The binder covers a surface of the GspL/Epsl periplasmic domain-containing protein from Enterobacteriaceae that includes one face of a helix, a neighbouring strand and the loops at either end of that strand. All structures and binding effects described here are computed, not measured.

Target sequence: YNEAVPLLYHLQTLLLEHPELQLMEANYSQKQKSLTLKMSAKSEANIDRFCELTQSWLPMEKTEKDPVSGVWTVRNSGK

Starting antibody Fv: VH: QVQLVQSGAEVKKPGASVKVSCKASGYTEWYSWYNWVRQAPGQGLEWMGNIYPENGNTNYNEKFKNRVTMTRDTSTSTVYMELSSLRSEDTAVYYCARSYQTSFDYWGQGTLVTVSS VL: DIVMTQSPDSLAVSLGERATINCKSSQSLDEDQVDFLQLTWYQQKPGQPPKLLIYWAFMRHSGVPDRFSGSGSGTDFTLTISSLQAEDVAVYYCQNRSNNIMTFGGGTKVEIK

Predicted structure:
């Protein structure tokens, strides 16, 4: 819980500056120390830019897009 | 700045339908889910469902699934909620609300629907 | 479906004192995983739509005074008003999100004692 709190403050700041992104889900695994986000956006470029902007505090990468909902999964790999 | 303006109060008879509109204005109105929440007099909040205006996808509360339809008109930035087969217990204020980061940050002013039996 | 149970149904608190509102969900999180998007708090004054207070269980929405705080884990969540002000008289609702289904608690009415 507490280990994830700094990540959520960074995320809050970034999302406030980028209203074209909508966070649908955020899940943190304590054992893996990994943050998984499900996000919607107008375009894939918006998600790519998000991943660029997170590099300074958490390396994250796009892993998949749900073909039905159009929601992107973004995760730090832990490695 | 986002603003949600709803259609005016309605009085209906049992068995009729009502269609409430919610016009969105402001930045990013189409990149968010729009929710419908009702509140009967003296009661709590009840989520009815939502719509993603960009593609028209919906999620409905199972309680209302057979009576509710949510639609949008992209040319007017308006979402709609239609509730059919009205009963007296459907008397409530109906709100539209925008999702922002999984929470509802902007709410319409509410639309009173009265079903007189 | 998740049921959200709020307690107490109503609460009377003296000005400047702490108000504590509880919300419990019928389902628990996996011990290893935390879904921060699970819980939201709203304030509603008579004749007004609800107003967003706290999202992600503990993050204050823009413009919300710092006397409001959220906490909790698992199925048990708390909204705290550290020093009650007259303008805090309202009904407070928790909300859960699960599988794109939103569920509200029954509400807690806060009054000045």
């Amino acid at each position: 819980y507490n280990e994830a709190v700094p990540l959520l403050y960074h995320l809050q700041t970034l999302l406030l500056e980028h209203p074209e992104l909508q966070l649908m889900e955020a899940n943190y695994s304590q054992k893996q120390k990994s943050l998984t986000l499900k996000m919607s956006a107008k375009s894939e470029a918006n998600i790519d830019r998000f991943c660029e902007l997170t590099q300074s505090w958490l390396p994250m990468e796009k892993t998949e897009k749900d073909p039905v909902s159009g929601v992107w999964t973004v995760r730090n790999s832990g490695k | 700045q986002v603003q949600l303006v709803q259609s005016g109060a309605e009085v209906k008879k049992p068995g009729a339908s009502v269609k409430v509109s919610c016009k969105a204005s402001g930045y990013t109105e189409w990149y968010s889910w729009y929710n419908w929440v009702r509140q009967a007099p003296g009661q709590g909040l009840e989520w009815m469902g939502n719509i993603y205006p960009e593609n028209g996808n919906t999620n409905y509360n199972e309680k209302f699934k057979n009576r509710v339809t949510m639609t949008r008109d992209t040319s007017t930035s308006t979402v709609y909620m239609e509730l059919s087969s009205l009963r007296s217990e459907d008397t409530a204020v109906y709100y539209c609300a925008r999702s922002y980061q999984t929470s509802f940050d902007y709410w319409g002013q509410g639309t009173l629907v009265t079903v007189s039996s | 479906d998740i049921v959200m149970t709020q307690s107490p149904d109503s609460l009377a608190v003296s000005l400047g004192e702490r108000a504590t509102i509880n919300c419990k969900s019928s389902q628990s999180l996996d011990e290893d995983q935390v879904d921060f998007l699970q819980l939201t708090w709203y304030q509603q004054k008579p004749g007004q739509p609800p107003k967003l207070l706290i999202y992600w269980a503990f993050m204050r929405h823009s413009g919300v005074p710092d006397r409001f705080s959220g906490s909790g884990s698992g199925t048990d969540f708390t909204l705290t008003i550290s020093s009650l002000q007259a303008e805090d008289v309202a009904v407070y609702y928790c909300q859960n999100r699960s599988n794109n289904i939103m569920t509200f608690g029954g509400g807690t009415k806060v009054e000045i004692k």

Numbering is sequential along each chain. Binder residues are prefixed VH or VL, and unprefixed residues belong to the target.

## Design 1: VL 55 and 58

The swaps are VL Tyr55→Val + VL Phe58→Leu. Both residues face the helix, where the framework tyrosine hydrogen-bonds to Gln12 and the CDR-L2 phenylalanine rests against Val5 and Leu8. The predicted stability of the complex is essentially unchanged, and the starting design stays. VL Val55 makes no lasting contact and VL Leu58 only grazes Tyr1, so the lost contacts appear dispensable.

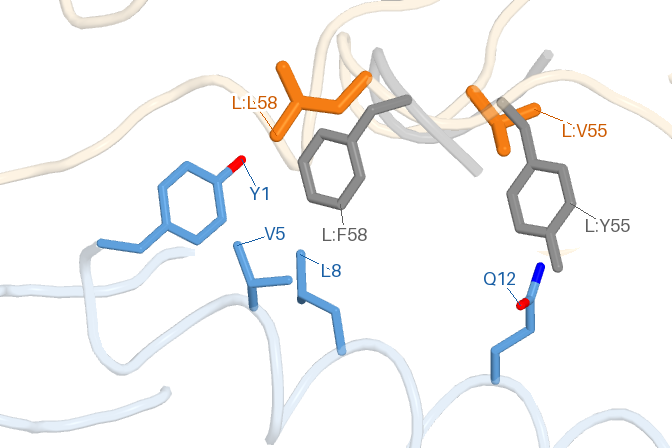
VL Tyr55→Val + VL Phe58→Leu near Tyr1, Val5, Leu8 and Gln12, with old side chains gray, new ones orange and target residues blue. Here and below, any dashes link polar atoms that lie close in one sampled model; only those that persist from model to model count as bonds in the text.

## Design 2: VL 33 and 58

VL Gln33→Phe + VL Phe58→Tyr alters a CDR-L1 residue lying against Asn27 and Ser29 on the strand, and the ring beside Val5 and Leu8. Introducing the pair is expected to leave binding about intact, and it is not kept. Neither new ring holds a contact, which again suggests that little depends on VL 58.

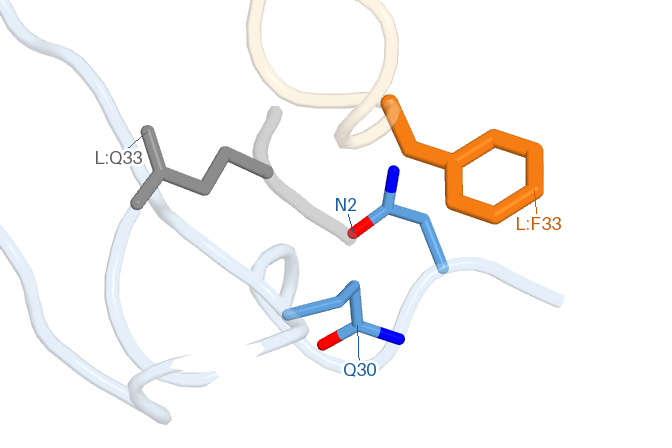
VL Gln33→Phe with Asn2 and Gln30, the old binder overlaid on the new pose.

## Design 3: VH 52

VH Tyr52→Leu replaces a CDR-H2 ring that only brushes Ser40. The swap seems not to matter for predicted binding and is dropped. The leucine brushes Ser69 instead, trading one marginal contact for another.

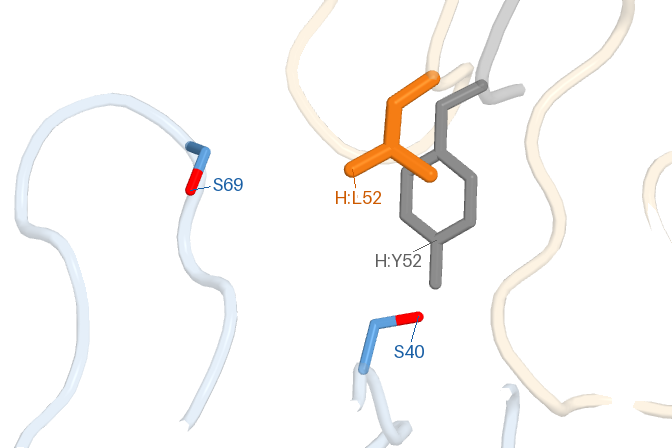
VH Tyr52→Leu beside Ser40 and Ser69.

## Design 4: VL 33

VL Gln33→Val changes the neighbour of Asn27 and Ser29 on its own. Predicted affinity stands above that of the starting design, making this the best design so far. The valine keeps the Asn27 contact, VL Asp32 gains hydrogen bonds with Gln30, and VL Phe36 reaches Ala26. A β-branched side chain favors an extended backbone, which may help CDR-L1 lie along the target strand.

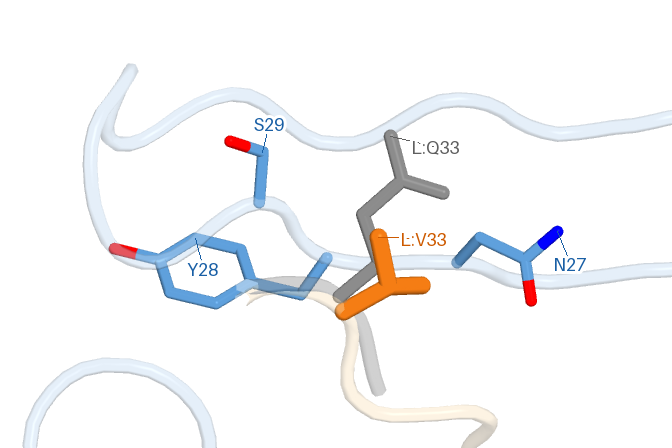
VL Gln33→Val beside Asn27, Tyr28 and Ser29.

## Design 5: VH 100 and 102

In CDR-H3, VH Tyr100→Phe + VH Thr102→Phe replaces a tyrosine that grazes Leu16 and Gln22 and a threonine that touches Met24. The modelled complex is destabilized, and design 4 stays. VH Phe100 meets Leu16 and VH Phe102 covers Leu23 through Ala26, but VL Glu31 and VL Asp32 lose backbone hydrogen bonds to Gln30. The added bulk may unseat CDR-L1 further along the strand.

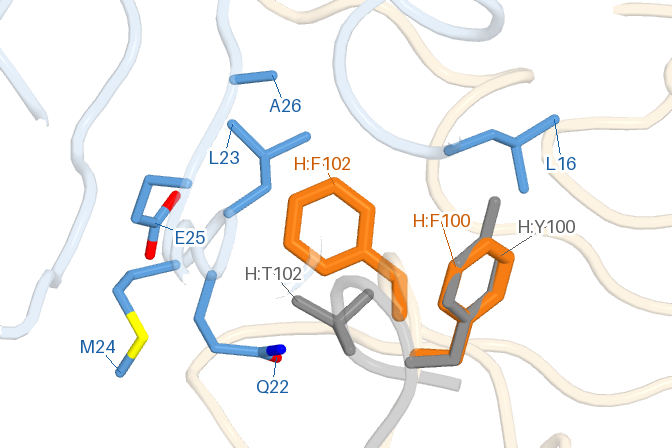
VH Tyr100→Phe + VH Thr102→Phe with Leu16 and the stretch from Gln22 to Ala26.

## Design 6: VH 29 and VL 34

The swaps are VH Glu29→Ile + VL Val34→Gly. The CDR-H1 glutamate touches Pro19, while the valine contacts Tyr1 and Gln30 and pairs its backbone with Tyr28. Introducing them is predicted to lower binding, so neither is kept. The isoleucine finds no partner, and the glycine loses the pairing and only skims Asn27. Glycine's flexibility plausibly loosens CDR-L1, although the two effects cannot be separated.

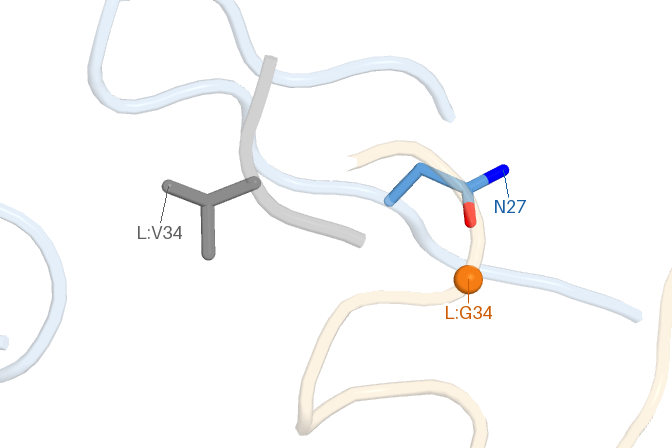
VL Val34→Gly near Asn27, the old binder overlaid on the new pose.

## Design 7: VL 35 and 59

VL Asp35→Ser + VL Met59→Asn changes an aspartate in faint contact with Ala26 and Asn27 and a methionine lying across Leu8, Tyr9 and Gln12. The pair seems to hurt predicted binding and is set aside. The pose shifts, the serine has no stable contact, and the asparagine only hydrogen-bonds to Gln12. A short polar group is probably a poor cover for this largely nonpolar patch of helix.

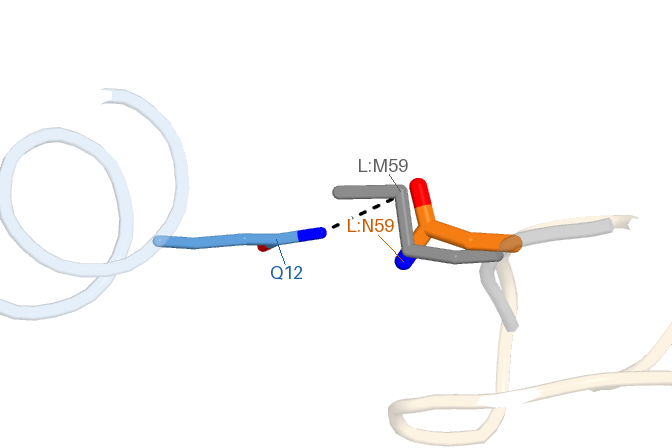
VL Met59→Asn near Gln12, the old binder overlaid on the new pose.

## Design 8: VH 101 and VL 32

The swaps are VH Gln101→Leu + VL Asp32→Tyr. The glutamine touches Leu15 and hydrogen-bonds with Gln22 and the Leu23 backbone. At the strand's other end, the aspartate bonds to Ser29 and the backbone of Gln30 and Lys31. Computed affinity falls below that of design 4, which stays. The leucine retains only Leu15, and the tyrosine bonds to Ser29 and Lys31 but loses Gln30. Either loss of backbone bonding could explain the decline.

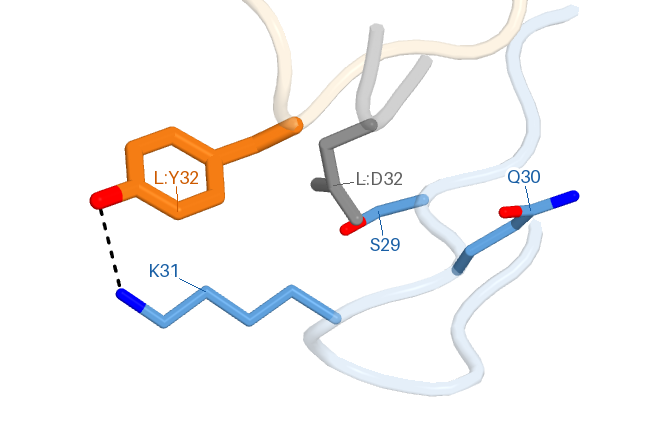
VL Asp32→Tyr beside Ser29, Gln30 and Lys31.

## Design 9: VL 32 and 37

VL Asp32→Ile + VL Leu37→Val changes the same aspartate and a leucine that lies against Leu23, Glu25 and Ala26. The predicted outcome is a less stable complex, and the swaps are discarded. The valine touches Leu8 and Ala26, while the isoleucine merely grazes Tyr28 and Ser29. Its side chain cannot accept hydrogen bonds, a likely handicap at this polar turn.

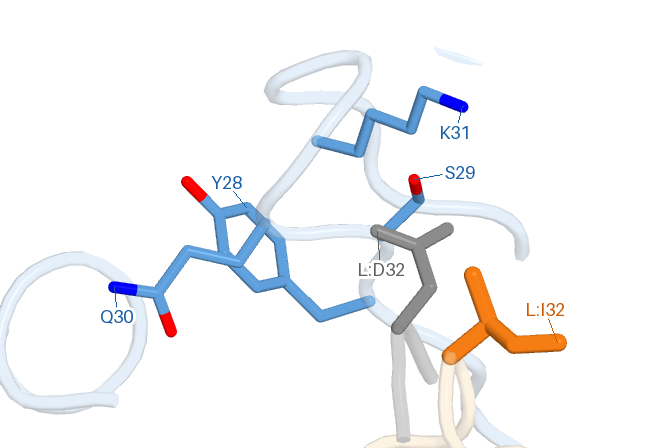
VL Asp32→Ile with Tyr28, Ser29, Gln30 and Lys31.

## Design 10: VH 54

VH Glu54→Ala shortens a CDR-H2 residue that has no persistent target contact. Binding is expected to remain about the same, and design 4 stays. The alanine makes no contact either, so the charge appears to contribute little here.

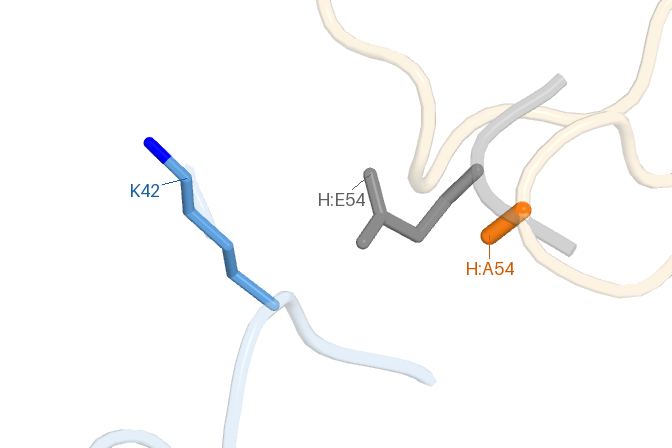
VH Glu54→Ala near Lys42.

## Design 11: VH 31 and VL 97

The swaps are VH Tyr31→Gln + VL Arg97→Thr. The tyrosine lies against Glu20 and Lys42, and the CDR-L3 arginine lightly touches Met24 and Glu25. Together they appear to harm modelled binding and are not kept. The glutamine retains the tyrosine's partners, but the threonine loses contact and VL Asp35 now sits close to Glu25. Removing the arginine may leave these acids repelling each other without a compensating charge.

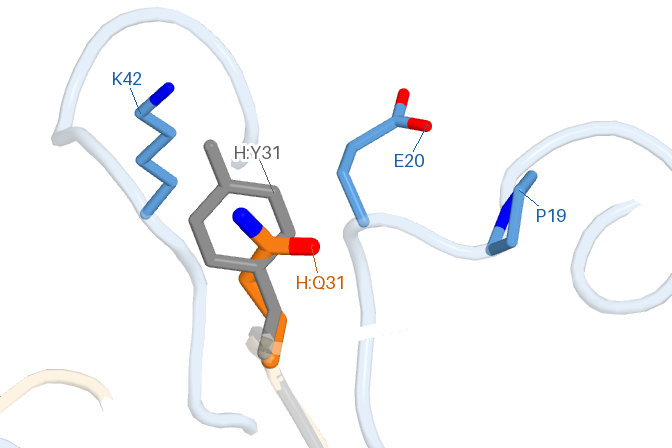
VH Tyr31→Gln with Pro19, Glu20 and Lys42.

## Design 12: VH 100 and VL 36

VH Tyr100→Asn + VL Phe36→Leu replaces the ring that grazes Leu16 and Gln22 and another nestled among Ala4, Leu8, Ala26, Tyr28 and Leu35. Predicted affinity exceeds that of design 4, so this becomes the best design so far. The asparagine hydrogen-bonds to Gln22. The leucine gives up Leu35 but keeps the other contacts and the backbone pairing with Ala26. The new bond, an easier fit between helix and strand, or both may be responsible.

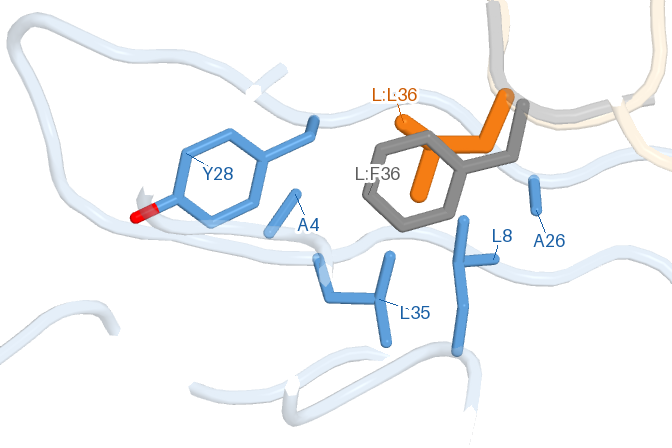
VL Phe36→Leu among Ala4, Leu8, Ala26, Tyr28 and Leu35.

## Design 13: VH 32 and 99

VH Ser32→Phe + VH Ser99→Gln enlarges serines in CDR-H1 and CDR-H3 that hardly reach Gln22. The pair is predicted to stabilize the complex and is carried forward in the best design so far. The phenylalanine rests against Pro19 and Gln22, while the glutamine only skims Gln22 and Met24. VH Tyr31 gains contact with Pro19 and Glu20, and VH Trp33 bonds to Ser40. Fuller coverage of the Pro19 loop is a plausible cause, though neither swap is tested alone.

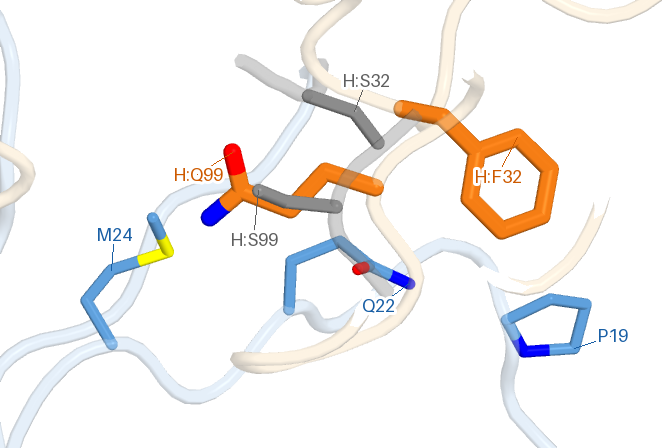
VH Ser32→Phe + VH Ser99→Gln with Pro19, Gln22 and Met24.

## Design 14: VH 33 and VL 35

The swaps are VH Trp33→Phe + VL Asp35→Ser. The tryptophan covers Met24 and hydrogen-bonds to Ser40, and the aspartate lies near the like-charged Glu25. Introducing them is expected to weaken binding, and design 13 stays. The phenylalanine keeps Met24 but cannot bond to Ser40, and the serine grazes Ala26 and Asn27. Any relief of repulsion seems to be outweighed, perhaps by loss of the indole's hydrogen bond.

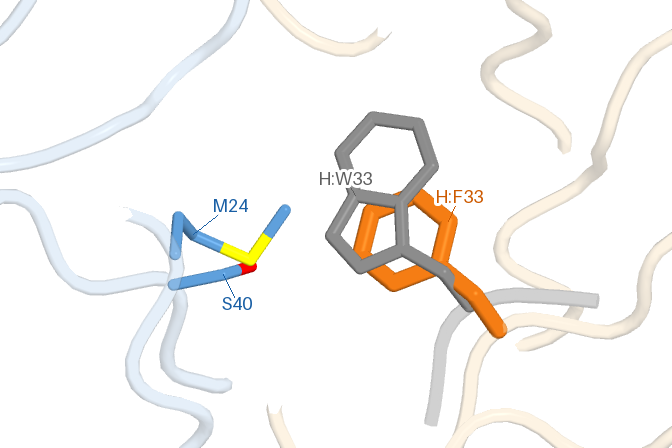
VH Trp33→Phe beside Met24 and Ser40.

## Design 15: VH 33 and VL 59

VH Trp33→Phe + VL Met59→Thr changes the same tryptophan and the methionine spanning Leu8, Tyr9 and Gln12. This pair seems detrimental to predicted binding and is dropped. The phenylalanine only brushes Ser40, and the threonine trades the methionine's packing for a bond to Gln12, while VL Tyr55 loses its own bond there. Each position has now been shortened in two unfavorable pairs, suggesting that both benefit from their larger side chains.

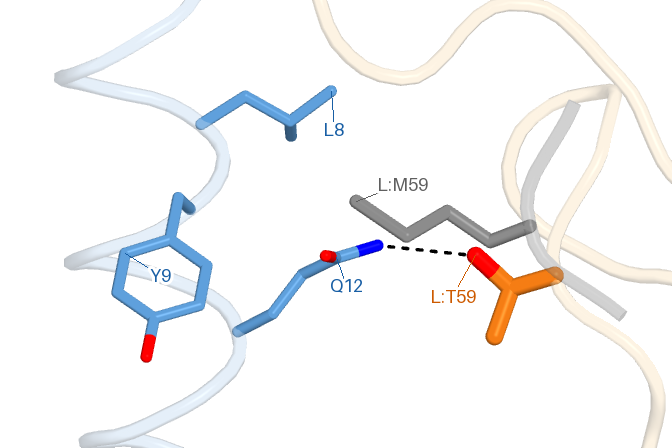
VL Met59→Thr with Leu8, Tyr9 and Gln12.

## Design 16: VH 30 and 103

VH Trp30→Thr + VH Ser103→Ala changes CDR-H1 and CDR-H3 residues with no regular target contact. Computed affinity stands about level with that of design 13, which stays. The threonine just reaches Lys42 and the alanine remains out of contact, consistent with both being peripheral.

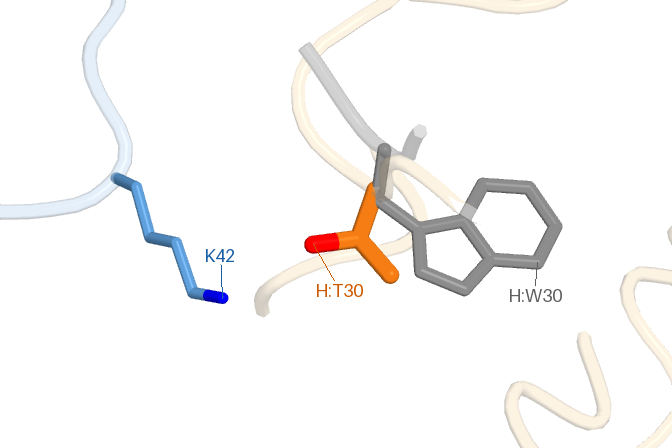
VH Trp30→Thr near Lys42.

## Design 17: VL 32 and 36

The swaps are VL Asp32→His + VL Leu36→Ile. The aspartate hydrogen-bonds along Ser29, Gln30 and Lys31, and the leucine touches Ala26 and pairs with its backbone. The modelled complex is strongly destabilized, and the swaps are rejected. The histidine barely reaches Ser29, and the isoleucine touches Leu8 but loses Ala26. The large drop probably reflects CDR-L1 losing its hold on the strand and the turn together.

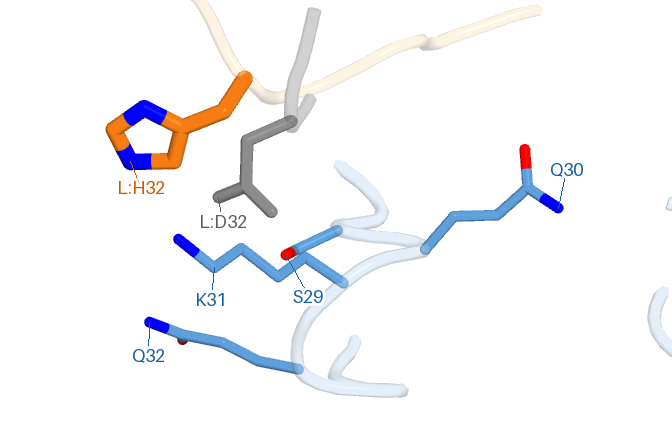
VL Asp32→His with Ser29, Gln30, Lys31 and Gln32.

## Final design and target preferences

Design 13 is the best overall, carrying VH Ser32→Phe + VH Ser99→Gln + VH Tyr100→Asn + VL Gln33→Val + VL Phe36→Leu. Its interface is confidently modelled, and its predicted binding is far better than at the start.

Final sequence: VH: QVQLVQSGAEVKKPGASVKVSCKASGYTEWYFWYNWVRQAPGQGLEWMGNIYPENGNTNYNEKFKNRVTMTRDTSTSTVYMELSSLRSEDTAVYYCARQNQTSFDYWGQGTLVTVSS VL: DIVMTQSPDSLAVSLGERATINCKSSQSLDEDVVDLLQLTWYQQKPGQPPKLLIYWAFMRHSGVPDRFSGSGSGTDFTLTISSLQAEDVAVYYCQNRSNNIMTFGGGTKVEIK

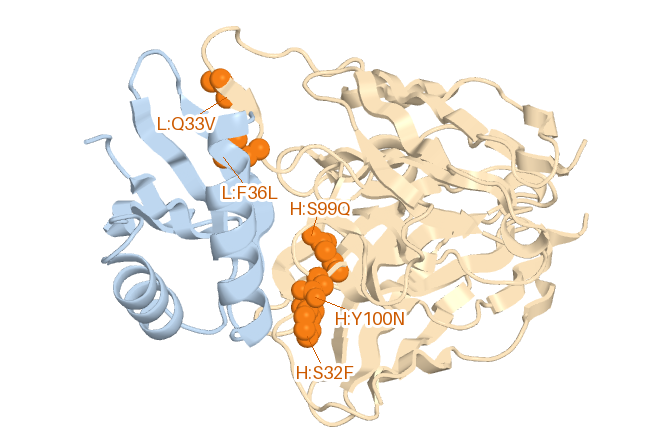
The final complex, with the target pale blue, the binder pale orange and side chains that differ from the start as orange spheres.

The predictions favor a binder that hydrogen-bonds along the target strand. In CDR-L1, this means valines at VL 33 and 34, leucine at VL 36, backbone pairing with Ala26 and Tyr28, and the short hydrogen-bond acceptor VL Asp32 at the Ser29–Lys31 turn. At the other end, the amides of VH Asn100 and VH Gln101 suit Gln22 and the backbone of Leu21 and Leu23.

Larger side chains flank these bonds. VH Tyr31 and VH Phe32 cover Pro19, VH Trp33 spans Met24 and Ser40, and VL Trp56 and VL Met59 cover the helix around Leu8 and Gln12. VL Arg97 supplies a positive charge for a salt bridge with Glu25.

The predictions argue against bulky or nonpolar replacements for VL Asp32, glycine at VL 34, short polar residues at VL 59, phenylalanine at VH 33 or 102, and loss of VL Arg97, although all of this evidence comes from paired swaps. The swaps tried at VH 30, 52, 54 and 103 and at VL 55 and 58 make little predicted difference.